# A minibinder against an SRPBCC family protein

Target sequence: MQVAENFVTSAEPAIVWKVLADVERWHEWTPTVLEIKPLGNSGMVVGARYRVVQPRLRPAVYQVTECVPDRRFTWVQRFPGAAMVADHRITQREASTEVELSFSSSGLLGNIVGKVFSRLITNYVRTEARSLKHRCESGI

Starting binder: NIDDIIKEIKDYFGDSLAIILDALSSDDYDDLDEEEKEDIKEELEKAIAEFEKKLQKLKEELEKLQQ

Here is the predicted structure of the unmutated complex.
């Protein structure tokens, strides 16, 4: 299963990054997140682990696998037979910033879980994208 | 060898089995249409076939230990 949502904003990449990378505050701007807390050092760095709680989903531990400030971060939840990858990309265009939020599942068991929750996850990724755009453009 | 097989079985039957069973008993699963449920059934059949392969390997190792 794979889902992606894109939007364009007048907000600069650094503004978008500041909102995205501050994962502990996501609950302030998206209804898809109840809580995100670090399981060790706080901060957006490769290897950082976060417990993510979302409505109607099991609490999950995501580990940051890629982090390029102002451009992207990726984090992954793993369990045997499955990987769940959430990717967040920021691309500078001439007069605007393009942002892509995506989620994918892989592995035999990951495919089953992803198919079961495909409608919920699609709605969450879409809602997160809209909420992020609003947050970045509201000047906060 | 047998340690590798045991690890593979623990990986499949541990938390992953609980997660799969919870997903299949969820309202999110119940609300899917028949085509979506058939796709999930097909993926589950593939997963069961992989489990069966691991079990067969374990049986072969058990036979070696009994010789």
């Amino acid at each position: 299963m794979q889902v992606a949502e894109n939007f364009v904003t007048s907000a600069e990449p650094a503004i978008v990054w500041k909102v995205l990378a501050d994962v502990e505050r996501w609950h302030e701007w998206t209804p898809t997140v109840l809580e995100i807390k670090p399981l060790g050092n706080s901060g957006m760095v490769v290897g950082a682990r976060y417990r993510v709680v979302q409505p109607r989903l099991r609490p999950a531990v995501y580990q940051v696998t890629e982090c390029v400030p102002d451009r992207r971060f990726t984090w992954v939840q793993r369990f045997p037979g499955a990987a769940m990858v959430a990717d967040h990309r920021i691309t500078q265009r001439e007069a605007s910033t393009e942002v892509e939020l995506s989620f994918s599942s892989s592995g035999l068991l990951g495919n089953i879980v992803g198919k079961v929750f495909s409608r919920l996850i699609t709605n969450y990724v879409r809602t997160e994208a809209r909420s992020l755009k609003h947050r970045c453009e509201s000047g906060i | 060898n047998i340690d590798d097989i045991i690890k593979e079985i623990k990986d499949y039957f541990g938390d992953s089995l609980a997660i799969i069973l919870d997903a299949l008993s969820s309202d999110d699963y119940d609300d899917l249409d028949e085509e979506e449920k058939e796709d999930i059934k097909e993926e589950l059949e593939k997963a069961i076939a992989e489990f069966e392969k691991k079990l067969q390997k374990l049986k072969e190792e058990l036979e070696k230990l009994q010789q």

All structures and outcomes here were computed, so each verdict reflects a predicted interface and not a measured affinity.

## Facing the target's helices and loops

The first step was S16A+E43L. Binder S16, in helix 1, lay against target F79 and hydrogen-bonded to the P80 backbone; E43, in helix 3, met target I112 and K115. The pair made a better predicted binder and became the reference, the design to build on and beat. A16 rested on P80, L43 added target L108 and N111, and binder D39 gained a salt bridge to K115. Leucine plausibly suited this largely nonpolar patch, though neither swap was tested alone.

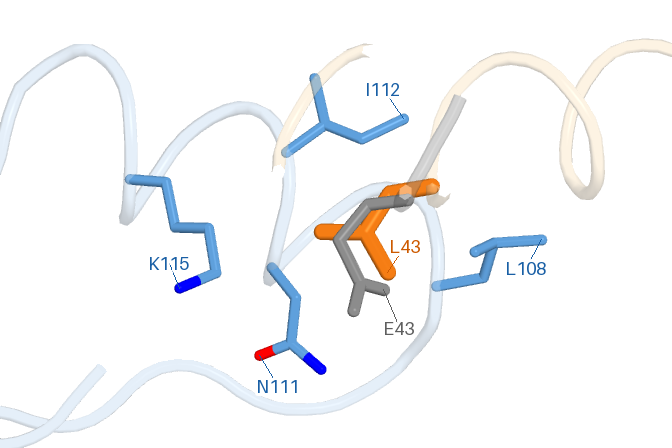
E43L beside target L108, N111, I112 and K115, with the old side chain gray, the new one orange and target residues blue. In every panel, a dashed line is a polar contact in that particular model; the text follows the consensus of the predictions, so the two can differ.

A23L enlarged a helix 1 alanine that sat against target V116 and F117. It scored far below the reference. The model could not place the binder confidently, suggesting little spare room there.

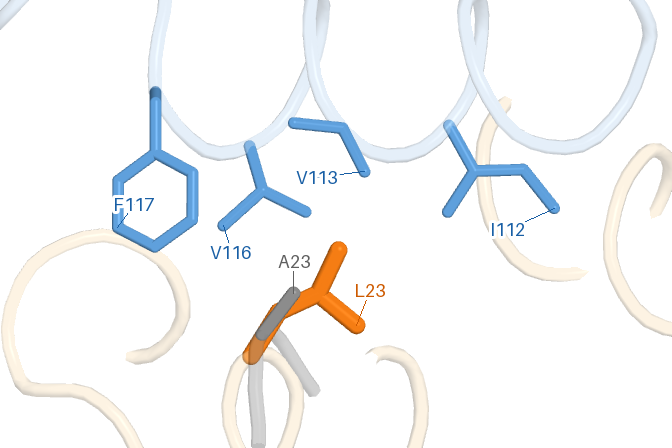
A23L with target I112, V113, V116 and F117.

Next came S26Y+A47F, replacing a loop serine on target F117 and a helix 3 alanine on target L108. This variant was much less likely to bind, by the model. No reliable pose emerged; either ring might have crowded the interface.

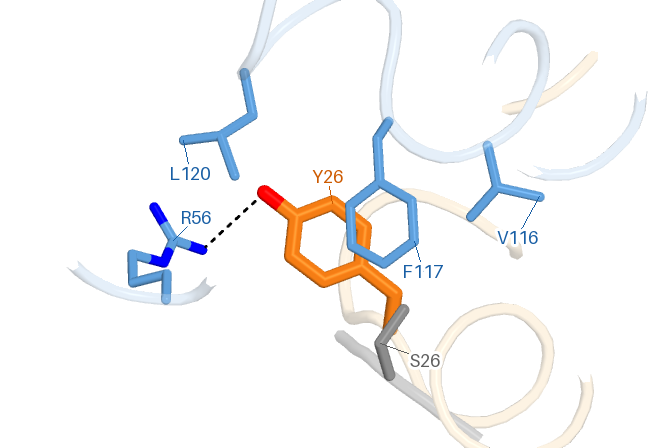
S26Y with target R56, V116, F117 and L120.

D22W+I40W replaced helix 1's salt bridge partner for target R58 and a helix 3 residue lying on target K115 and V116. The result was a far poorer predicted binder. Its placement was uncertain, and lost charge could not be separated from added bulk.

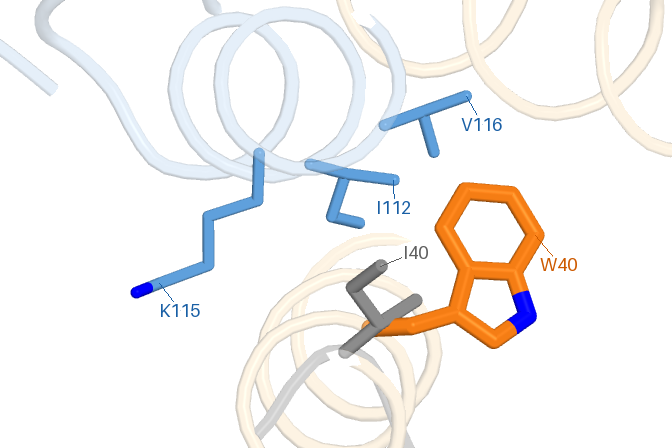
I40W, laid onto the earlier design's pose, with target I112, K115 and V116.

A47T changed only the alanine against target L108, and scored below the reference. T47 touched target L109 instead, while binder Y12 lost L109 and L43 lost L108. The branched, polar threonine may have fitted awkwardly beside those leucines.

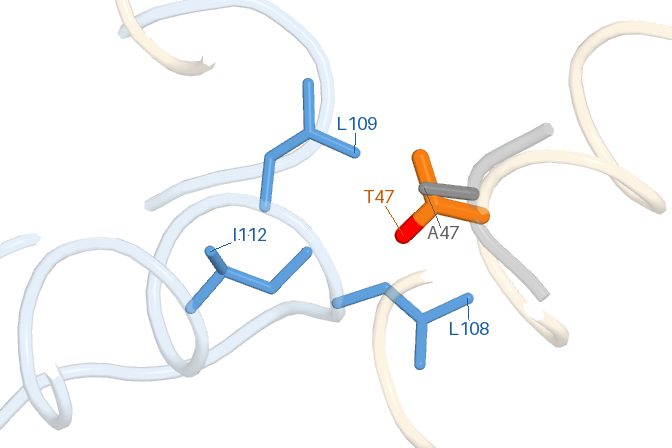
A47T with target L108, L109 and I112.

In A23E+K46R, the old alanine met target V116 and F117, and the helix 3 lysine met target L108. By the model, binding became far less likely. There was no trustworthy pose, but a large, charged residue at 23 was the likelier culprit, given the result with leucine.

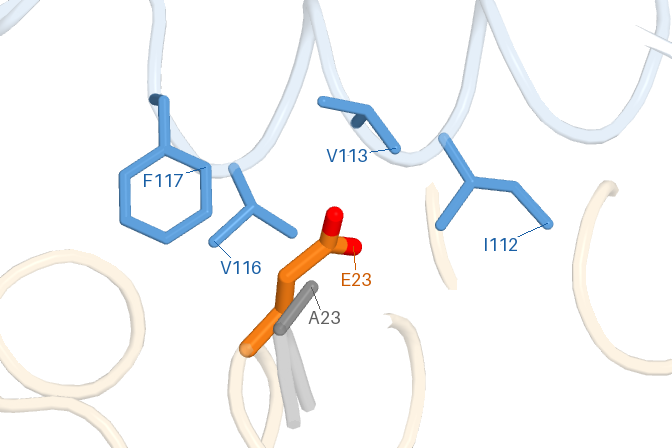
A23E with target I112, V113, V116 and F117.

## Around the target's P80 and R58

Y12L+Y29F altered two tyrosines: Y12 in helix 1 spanned target P80 and L109, and Y29 in helix 2 leaned on target V116. The variant was a poorer predicted binder. F29 kept its contact, whereas L12 only grazed P80, perhaps the source of the decline.

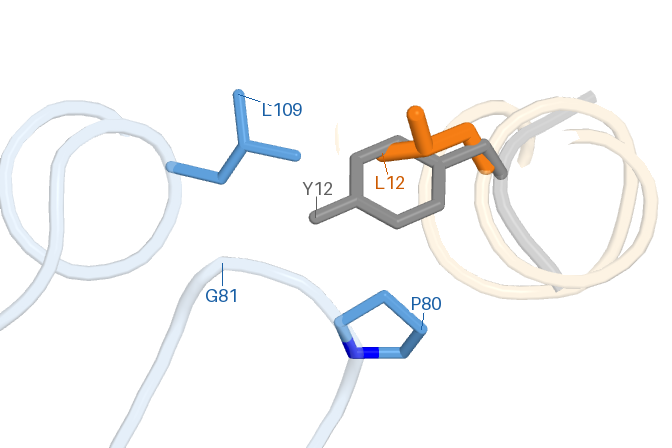
Y12L with target P80, G81 and L109.

Y12D+I19V shortened the same Y12 along with I19, a helix 1 residue against target R58 and F79. Together they scored below the reference. D12 still touched P80 and V19 kept both partners, but binder D11 and A16 slipped off P80 and L43 off L108. Which swap caused this was unclear.

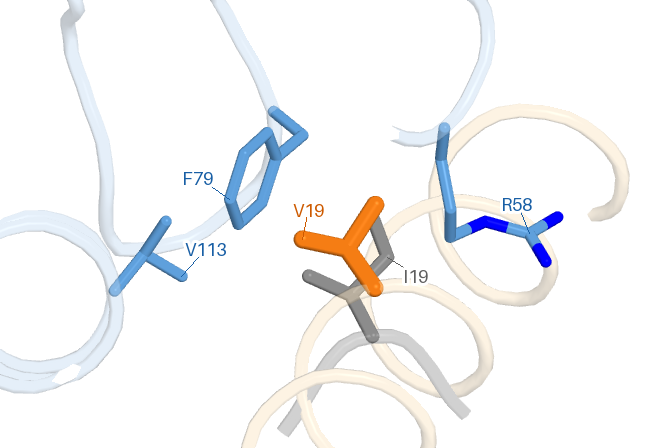
I19V with target R58, F79 and V113.

D22K reversed the charge paired with target R58, leaving the design less likely to bind, by the model. K22 now sat near the arginine, presumably trading attraction for repulsion, and binder D11 and A16 again left P80.

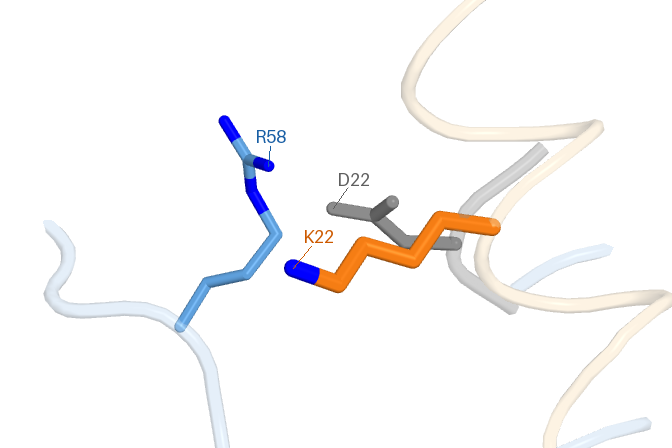
D22K with target R58.

## Along the edges of the interface

Y12L+L32Q revisited the tyrosine on target P80 and L109, and changed a loop leucine that brushed target K115, V116 and R119. The combination fell below the reference in score. Q32 hydrogen-bonded to the backbone of K115 and V116, but L12 scarcely reached L109. Both variants with L12 had declined, which cast suspicion on it without isolating it.

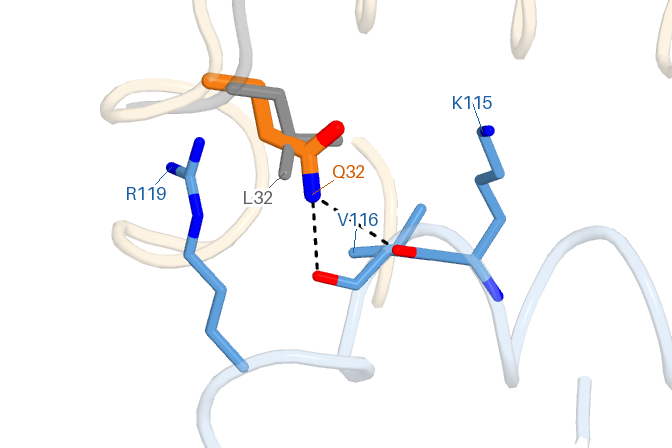
L32Q with target K115, V116 and R119.

D15Y replaced a helix 1 aspartate that had no consistent target contact. It gave a better predicted binder and was kept as the reference. Y15 settled against target F79, and this aromatic packing apparently outweighed losing binder Y12's contact with L109 and D31's backbone hydrogen bond to R119.

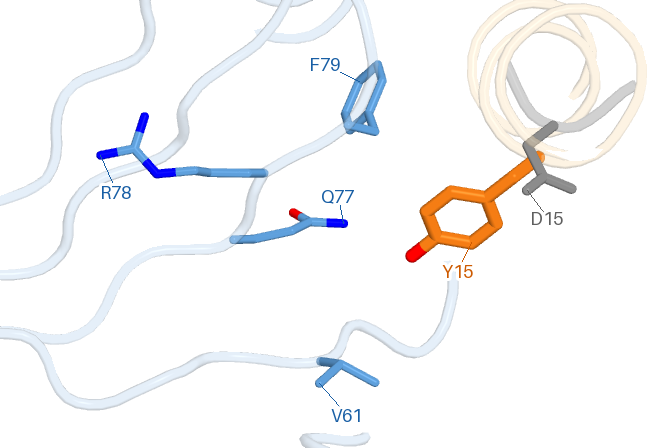
D15Y with target V61, Q77, R78 and F79.

D11F+L43N changed a helix 1 aspartate on target P80 and the leucine covering target L108, N111, I112 and K115. The score dropped far below the reference. With no dependable pose, lost nonpolar packing at 43 was a reasonable guess, though F11 could also have interfered.

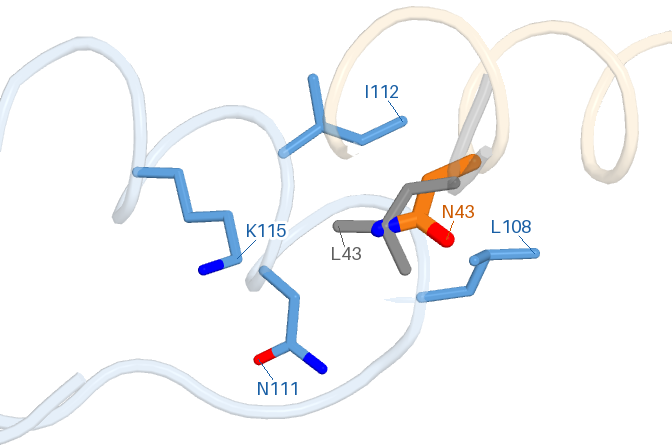
L43N, laid onto the earlier design's pose, with target L108, N111, I112 and K115.

## Helices 1 and 3 of the binder

A47L lengthened the alanine on target L108 and produced a much poorer predicted binder. L47 reached L108 and I112, but binder A16 lost target F79 and P80, and F51 lost L109. In this background, the extra volume seemed to disturb packing elsewhere.

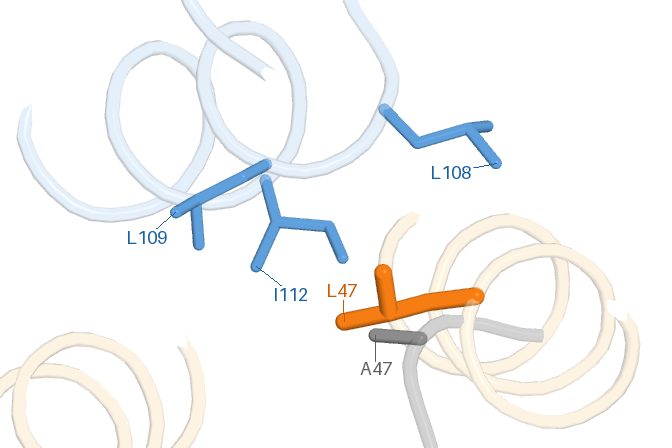
A47L with target L108, L109 and I112.

Y12E replaced the tyrosine, which by now touched only target P80. The model rated this design more likely to bind, and it became the reference. E12 held P80, binder F13 joined it, and Y15 gained target R58 and a hydrogen bond to the P59 backbone. Removing the ring may have let helix 1 resettle. Leucine and aspartate had been tried only in pairs and before Y15 arrived, so the gain could depend on either glutamate or its setting.

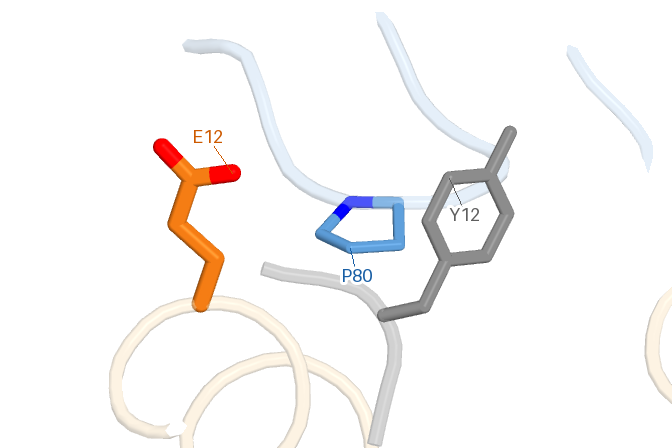
Y12E with target P80, the old binder laid onto the new pose.

I19V+A47L combined two earlier swaps, at a point when I19 lay on target R58 and F79, and A47 on target L108 and L109. The pair scored above the reference and was carried forward. V19 kept only F79, L47 covered both leucines, and binder L43 picked up K115. The contacts did not explain the reversal; the smaller V19 or the intervening Y12E may have helped accommodate L47.

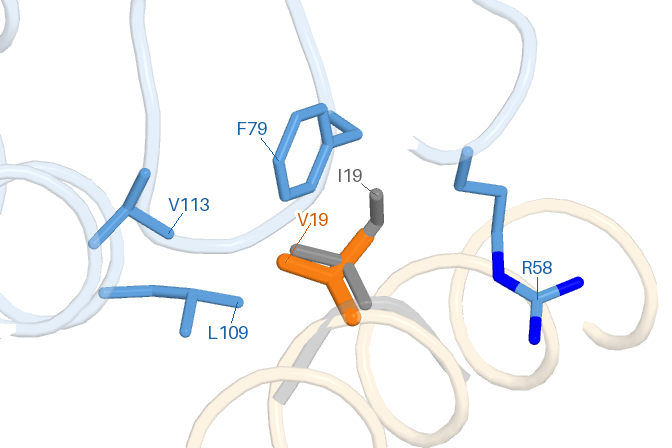
I19V with target R58, F79, L109 and V113.

L44V trimmed a helix 3 leucine resting on target I112. The variant was far less likely to bind, by the model, and was set aside. V44 still touched I112, but binder F13 and A16 lost P80, V19 lost F79, and both A16 and V19 gained L109. The longer leucine had probably helped keep helix 1 positioned against the target loop.

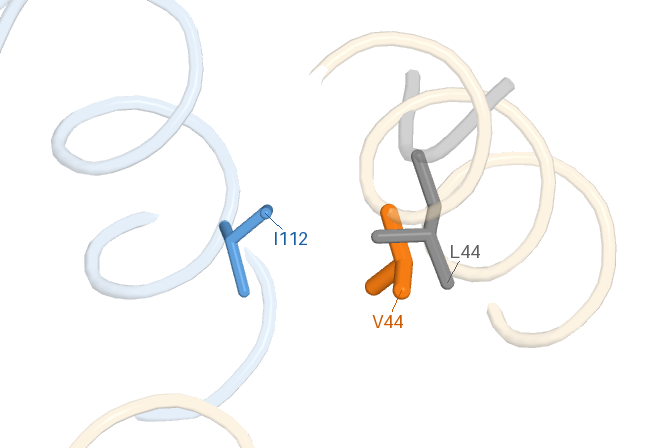
L44V with target I112.

## The whole interface

The best design carried Y12E+D15Y+S16A+I19V+E43L+A47L. It scored far above the start, with a confidently predicted interface.

Final binder: NIDDIIKEIKDEFGYALAVILDALSSDDYDDLDEEEKEDIKELLEKLIAEFEKKLQKLKEELEKLQQ

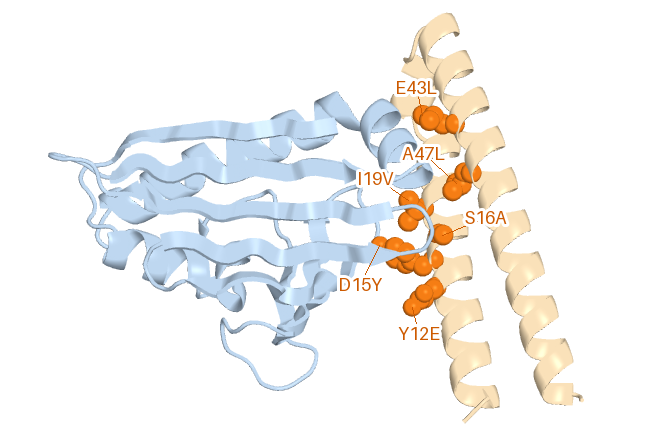
The final complex, target pale blue and binder pale orange, with side chains that differ from the start as orange spheres.

The predictions favored a largely nonpolar face against the target's helices: binder L43, L44 and L47 over target L108, L109 and I112, I40 on V116, and a small A23 against V116 and F117. On the target's F79–P80 loop, they favored an aromatic at binder 15, where tyrosine also hydrogen-bonded to target Q77 and the P59 backbone, supported by E12, F13, A16 and V19. Acidic binder residues D22, D28 and D39 paired with target R58, R56 and K115, respectively.

The model disfavored enlarging binder position 23, putting a positive charge at 22 and shortening L44 to valine. Extra bulk at 47 paid off only alongside changes in helix 1, so the two helices were best judged together.